The starting design was a minibinder modelled against a CarD family transcriptional regulator from Myxococcota, with its first strand laid along a strand of the target. All structures and binding effects described here were predicted from computer-generated interfaces, not measured.

Target sequence: MLRVLGKDMTLMVPMSNADSVGLRNLITNEQVEEVYEVLRKRGEKISTATWNRRHREYMDKIRTGSLAKIATVLRDLYLLRGDKDLSYGERNMLETARALLIQELALVKEKTEDEVEKEIEAMFT

Starting binder sequence: SKKFIPIHIFVTGEFFEENKEKIEEAFKRIEDETKKIVGKENVKGPNLIPLLDPKGGVGEYLYDFAIIKNFEKAEKIIDFAVEELEKI

Structure prediction before any mutation:
Amino acid sequence: MLRVLGKDMTLMVPMSNADSVGLRNLITNEQVEEVYEVLRKRGEKISTATWNRRHREYMDKIRTGSLAKIATVLRDLYLLRGDKDLSYGERNMLETARALLIQELALVKEKTEDEVEKEIEAMFT
Amino acid sequence: SKKFIPIHIFVTGEFFEENKEKIEEAFKRIEDETKKIVGKENVKGPNLIPLLDPKGGVGEYLYDFAIIKNFEKAEKIIDFAVEELEKI
């Protein structure tokens, strides 16, 4: 759920806003598989955009609360890390995206955060 | 093991600094109400995480906490949080 409180504040919760009526389990295996497909995707060119542009794009994706979009951010930074040392800002963004993704996937998959962390790390080692 | 629902509040750095005292008081009230609704042992965090802008300043703050998985209680906490934050 996403609640925008003017331009200055946003509340994000990883649950459907659709219902108080049994629909709270709307997060599907299909959505989880989409996230993992994003994380596994290879062969895309590493972005040459400036940090200012990449930062804006990454934050826009994180603010949506979409697990697939957060996964795109994490994959991009993990792959970039394989090619060069990340800046402090890039490492901070990577760590933030990783933590948010693990927390939400653990909820969706009904697994511990440790189990999800191991699954994700295996994809990039 | 217990399952938790994360609750994330993003605040722009500018708004946070302009309204720091009011925001911190609202966060405290949200924390207290959350613990009252679910019990303090059923809350993780809160943490206030600075998200850096490209120039190294704080572009946004992320207020991050989680509660034991209970959607009815989560809705109550979300409604309370929205109400408190809208007062600012």
């Amino acid at each position: 759920m996403l609640r925008v409180l003017g331009k200055d504040m946003t509340l994000m919760v990883p649950m459907s806003n659709a219902d108080s009526v049994g629909l709270r389990n709307l997060i599907t295996n299909e959505q989880v598989e989409e996230v993992y497909e994003v994380l596994r995707k290879r062969g895309e060119k590493i972005s040459t955009a400036t940090w200012n542009r990449r930062h804006r794009e990454y934050m826009d994706k994180i603010r949506t609360g979409s697990l697939a979009k957060i996964a795109t951010v994490l994959r991009d930074l993990y792959l970039l890390r394989g090619d060069k040392d990340l800046s402090y800002g890039e490492r901070n963004m990577l760590e933030t995206a990783r933590a948010l993704l693990i927390q939400e996937l653990a909820l969706v998959k009904e697994k511990t955060e440790d189990e999800v962390e191991k699954e994700i790390e295996a994809m990039f080692t | 093991s217990k399952k938790f629902i994360p609750i994330h509040i993003f605040v722009t750095g500018e708004f946070f600094e302009e309204n720091k005292e009011k925001i911190e008081e609202a966060f405290k009230r949200i924390e207290d109400e959350t613990k009252k609704i679910v019990g303090k042992e059923n809350v993780k965090g809160p943490n206030l995480i600075p998200l850096l802008d490209p120039k190294g300043g704080v572009g946004e703050y992320l207020y991050d906490f989680a509660i034991i998985k209970n959607f009815e209680k989560a809705e109550k906490i979300i409604d309370f949080a929205v109400e408190e934050l809208e007062k600012i």

Binder residues His8, Phe10 and Thr12 made backbone hydrogen bonds to the target's Met12, Thr10 and Asp8. The binder's second helix covered the target's Leu5, Met9 and Leu11, while its Leu51 and Glu60 reached the target's helices. Each trial was compared with the best design so far, called the reference.

In the first trial, our model suggested that H8S hindered recognition of the target. Besides pairing through its backbone, the binder's His8 had touched the target's Leu100 and hydrogen-bonded to Gln103. Serine was probably too small to fill that space, although the variant gave no reliable pose in which to check.

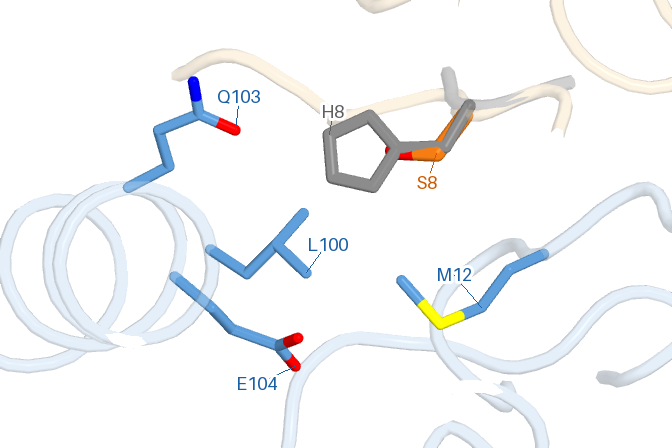
H8S beside target Met12, Leu100, Gln103 and Glu104, with the old side chain gray, the new one orange and target residues blue. These views use one predicted model apiece and draw its polar contacts as dashes; only those that persist from model to model count as bonds in the text.

F15Y rendered the binder less potent in the prediction. Phe15, in the binder's first helix, had rested against the target's Asp8 and Met9. An added hydroxyl can be costly to bury, but the variant's placement was too uncertain to establish a cause.

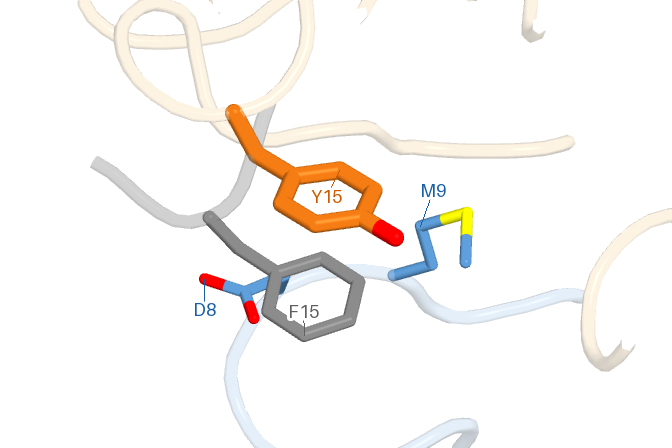
F15Y beside target Asp8 and Met9.

The predicted affinity for E75N was compromised. Glu75, in the binder's second helix, had only grazed the target's Met15, and the variant could not be placed with confidence. So marginal a contact did not explain the loss.

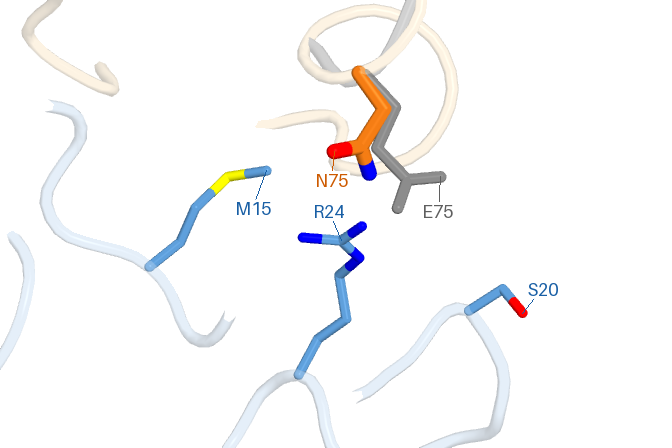
E75N, laid onto the earlier design's pose, near target Met15, Ser20 and Arg24.

The E86Y variant was expected to bind more weakly than the reference. Glu86, late in the same helix, had leaned on the target's Leu5. A rigid ring may have fitted there less easily than flexible glutamate, though again no dependable pose emerged.

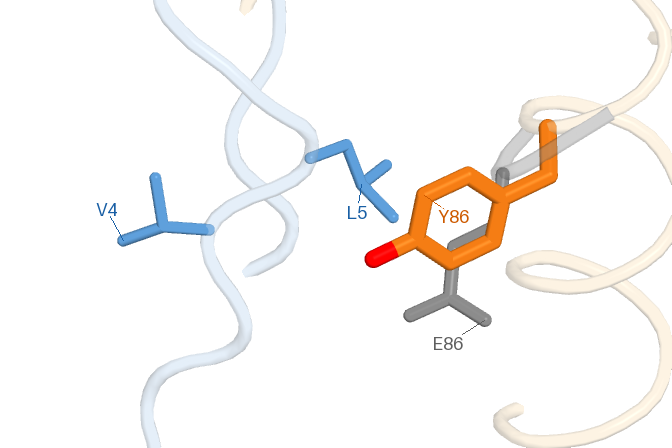
E86Y beside target Val4 and Leu5.

Bearing A66I, the binder was predicted to bind far more strongly, and this variant became the reference. Ala66, in the third strand, had made no consistent target contact, whereas isoleucine reached the target's helical Gln103 and Leu107. The larger hydrophobic group plausibly filled a gap against that helix. The binder's N-terminal loop also gained contacts, Lys2 with the target's Val108 and Phe4 with Ile27 and Glu104.

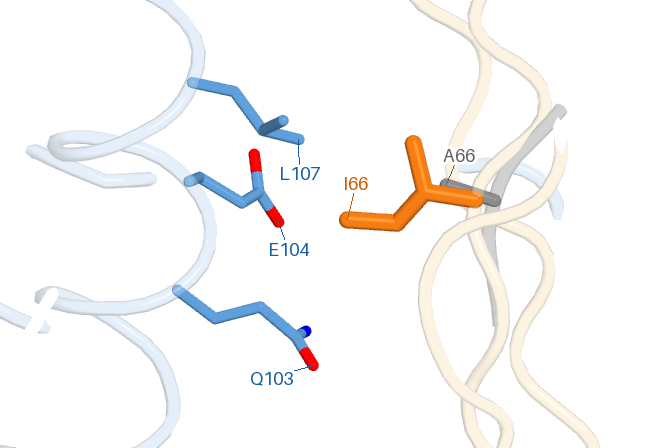
A66I beside target Gln103, Glu104 and Leu107, with the old binder laid onto the new pose.

Our model suggested that E60Y severely hindered recognition. Glu60, also in the third strand, had formed a salt bridge with the target's Arg63. Tyrosine still touched and hydrogen-bonded to that arginine, implying that the negative charge was what mattered. The binder's Lys2 also lost the target's Val108.

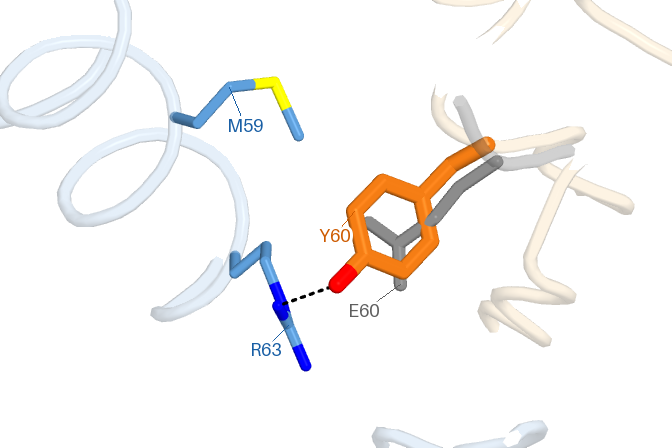
E60Y beside target Met59 and Arg63.

I7A lowered the binder's predicted potency. Ile7, in the first strand, had lain against the target's Leu11, while alanine merely brushed Met12. The binder's Lys3 gained the target's Asn25, and His8 lost Pro14. Shortening the side chain probably left a hydrophobic gap beside the paired strands.

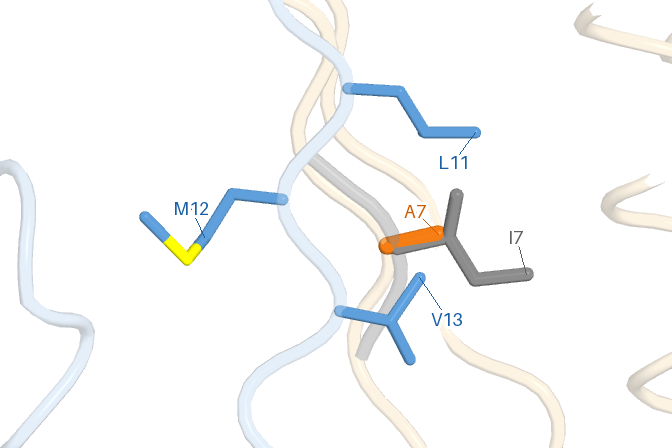
I7A beside target Leu11, Met12 and Val13.

For D64R, the predicted affinity improved, and the edit joined A66I in the reference. Asp64, in the third strand, had hydrogen-bonded to the target's Gln103. Arginine kept such a bond, lay along Leu100 and Gln103, hydrogen-bonded to the Leu100 backbone and formed a salt bridge with Glu104. Its length and positive charge appeared to suit this partly greasy, partly acidic surface.

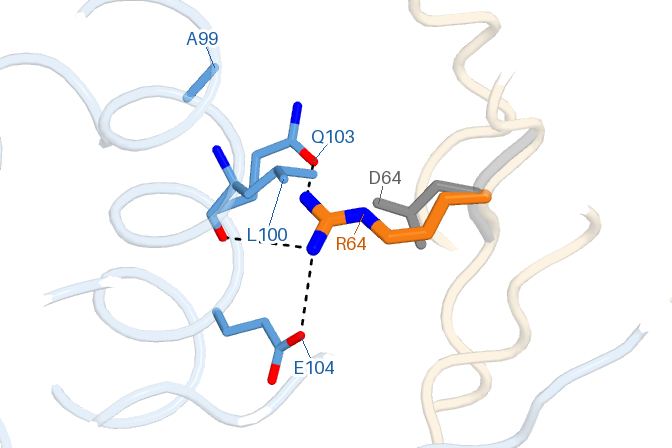
D64R beside target Ala99, Leu100, Gln103 and Glu104.

The A74E variant would presumably have bound on par with the reference, and was not retained. Ala74, in the second helix, had skimmed the target's Leu23, and glutamate made similarly faint contact with Val13 and Arg24. New contacts at the binder's N-terminus accompanied the loss of one between its Pro6 and the target's Glu104. Position 74 seemed peripheral.

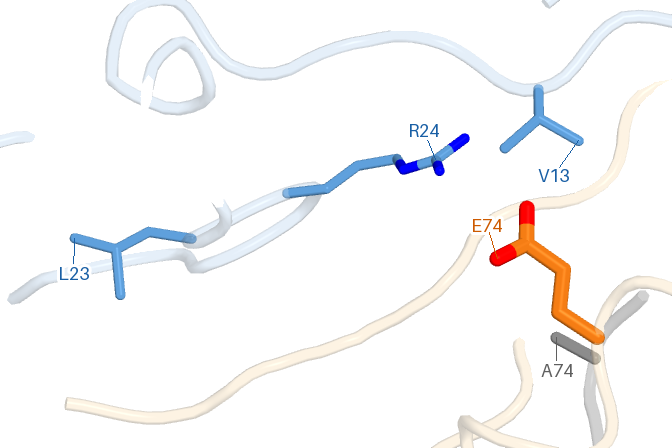
A74E near target Val13, Leu23 and Arg24.

With K2Y, the binder was computed to bind with about unchanged strength, so the reference stood. Lys2 had touched the target's Val108 and Glu110. Tyrosine kept Val108, left Glu110 and paired through its backbone with Ile27, while neighbouring residues engaged the target's Leu23, Asn25 and Leu26. These gains may have been offset as the binder's Pro6 lost Glu104 and Arg64 lost its bond to the Leu100 backbone.

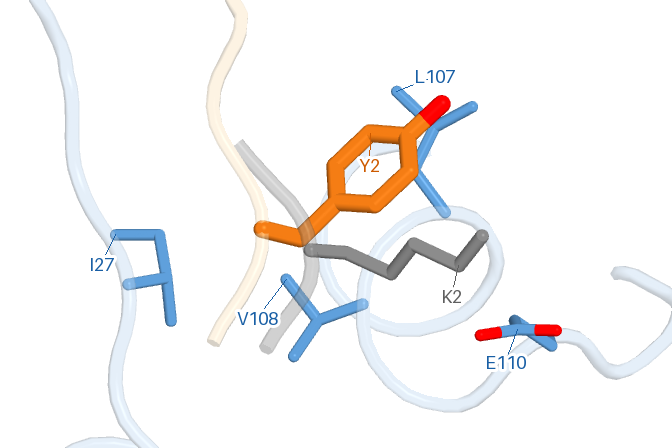
K2Y near target Ile27, Leu107, Val108 and Glu110.

The model indicated that L85W impaired recognition. Leu85, in the second helix, had sat against the target's Leu5 and Met9. Tryptophan left Leu5, spread across Gly6 through Met9 and hydrogen-bonded to the Gly6 backbone. The binder's Ile9 gained Met9, but Ile7, Phe15 and Ile78 each lost a hydrophobic contact, suggesting that the bulky ring disturbed the surrounding fit.

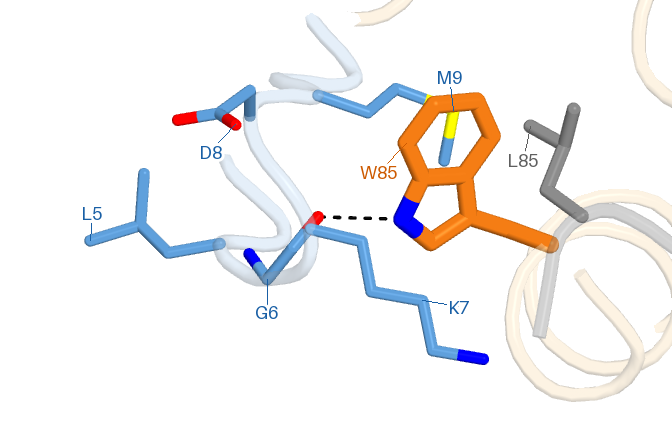
L85W beside target Leu5, Gly6, Lys7, Asp8 and Met9.

L51F left the binder less potent in the model. Leu51, in the second strand, had touched the target's Met59, and phenylalanine additionally reached Ile62, Met93 and Thr96. However, amid other shifts, the binder's Phe10 lost the target's Met12, Pro6 lost Glu104, and Pro54 lost its backbone hydrogen bond to Trp51. The ring probably won its contacts at its neighbours' expense.

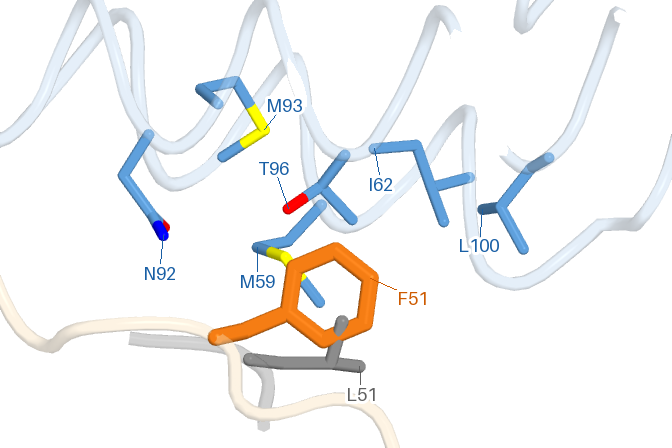
L51F near target Met59, Ile62, Met93 and Thr96.

Computed affinity improved with F4I, which was carried into the reference. Phe4, in the N-terminal loop, had contacted the target's Ile27, Glu104, Leu107 and Val108. Isoleucine kept all but Leu107 and added a backbone hydrogen bond with Ile27. The binder's Ile68 also lost Leu107, but Ser1 engaged the target's Asn29 and Glu110, and Lys2 paired with the Val108 backbone. A smaller, beta-branched residue may have let the terminus extend closely along the target.

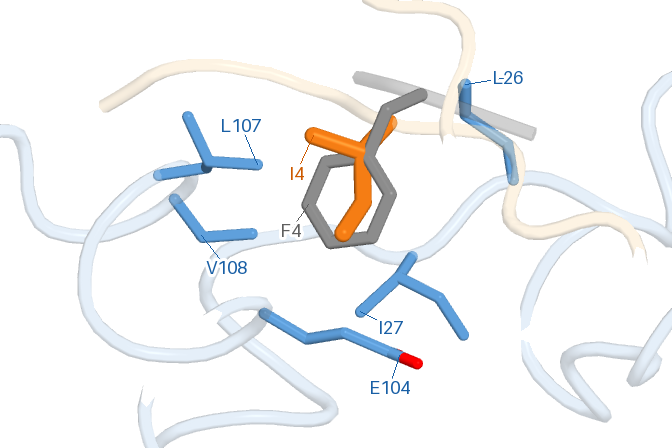
F4I beside target Ile27, Glu104, Leu107 and Val108.

The F10L variant was expected to bind about as well as the reference, and was set aside. Like phenylalanine, leucine at this first-strand position paired with the backbone of the target's Thr10 and touched Arg63. Although the binder's Ile7 lost the target's Leu11, an aromatic ring at position 10 appeared dispensable.

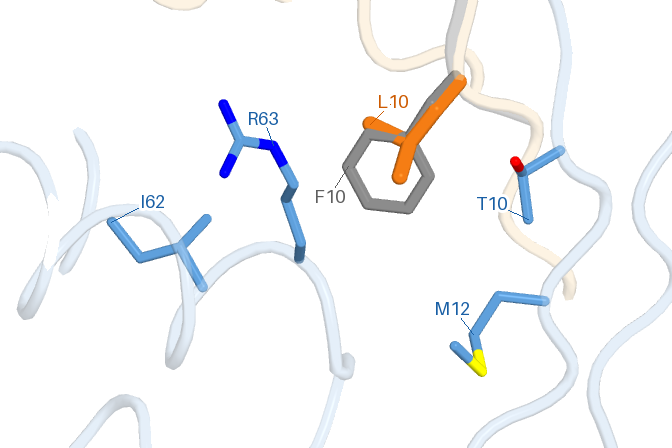
F10L near target Thr10, Met12, Ile62 and Arg63.

Carrying F71S, the binder was predicted to bind less strongly. Phe71, in the second helix, had covered the target's Leu26, whereas serine found no lasting partner. The binder's Ile68 regained the target's Leu107, but Ser1 lost its bonds to Asn29 and Glu110. The ring may therefore have both shielded a hydrophobic patch and steadied the N-terminus.

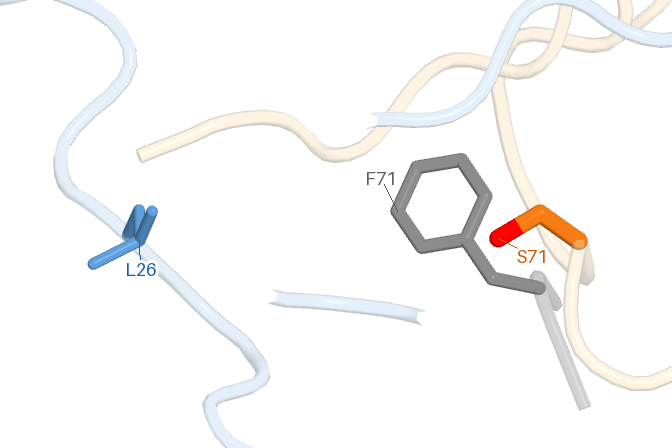
F71S beside target Leu26.

Our model suggested that H8F had little effect on recognition, and the reference was kept. By then, the binder's His8 was pairing with and touching the target's Met12, without its original bond to Gln103. Phenylalanine preserved the Met12 interactions and also reached Pro14 and Gly65. Together with H8S, this hinted that size mattered more than polarity here, although the two edits were made in different backgrounds.

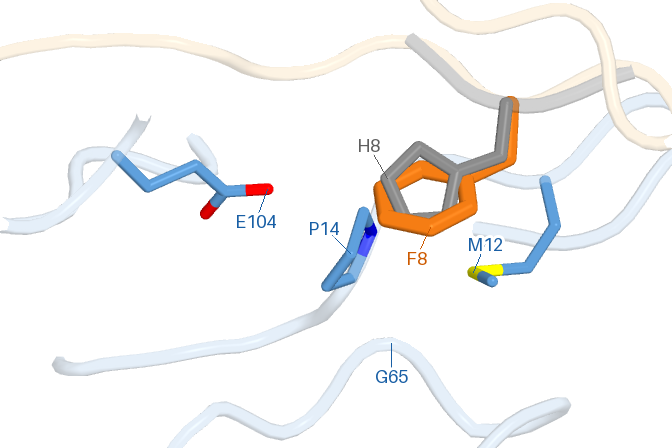
H8F beside target Met12, Pro14, Gly65 and Glu104.

The best design overall combined A66I, D64R and F4I. It had a confidently modelled interface and was predicted to bind far better than the start.

Final binder sequence: SKKIIPIHIFVTGEFFEENKEKIEEAFKRIEDETKKIVGKENVKGPNLIPLLDPKGGVGEYLYRFIIIKNFEKAEKIIDFAVEELEKI

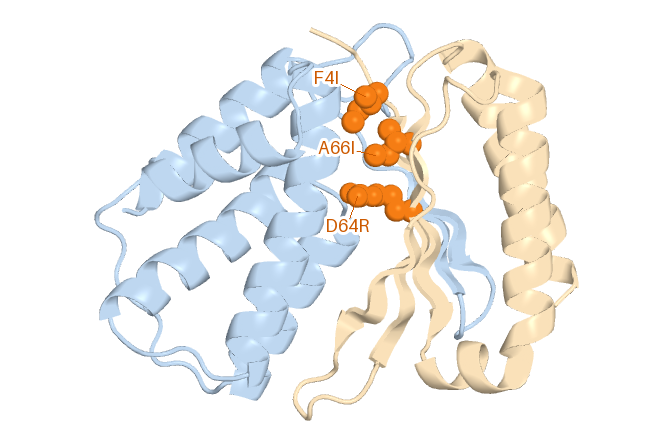
The whole final complex, with the target pale blue, the binder pale orange and the side chains that differ from the start as orange spheres.

For this target, the predictions favored a binder strand paired with the target's Asp8, Thr10 and Met12. That strand did best with a substantial hydrophobic residue at binder position 7, a ring at 8 and either phenylalanine or leucine at 10. Against the target's helices, they favored isoleucine at 66 for Leu107, arginine at 64 for Glu104 and a negative charge at 60 for Arg63. Isoleucine at 4 suited the space between the target's Ile27 and Val108, and phenylalanine at 71 suited Leu26, while binder positions 2 and 74 tolerated the changes tried.

The predictions argued against removing the charge at binder position 60, shrinking the side chains at 7, 8 or 71, and replacing the leucines at 51 and 85 with larger aromatics. With less structural evidence, they also disfavored tyrosine at 15 or 86 and asparagine at 75. Extra contacts alone did not ensure a predicted gain, particularly when they came with losses elsewhere in the interface.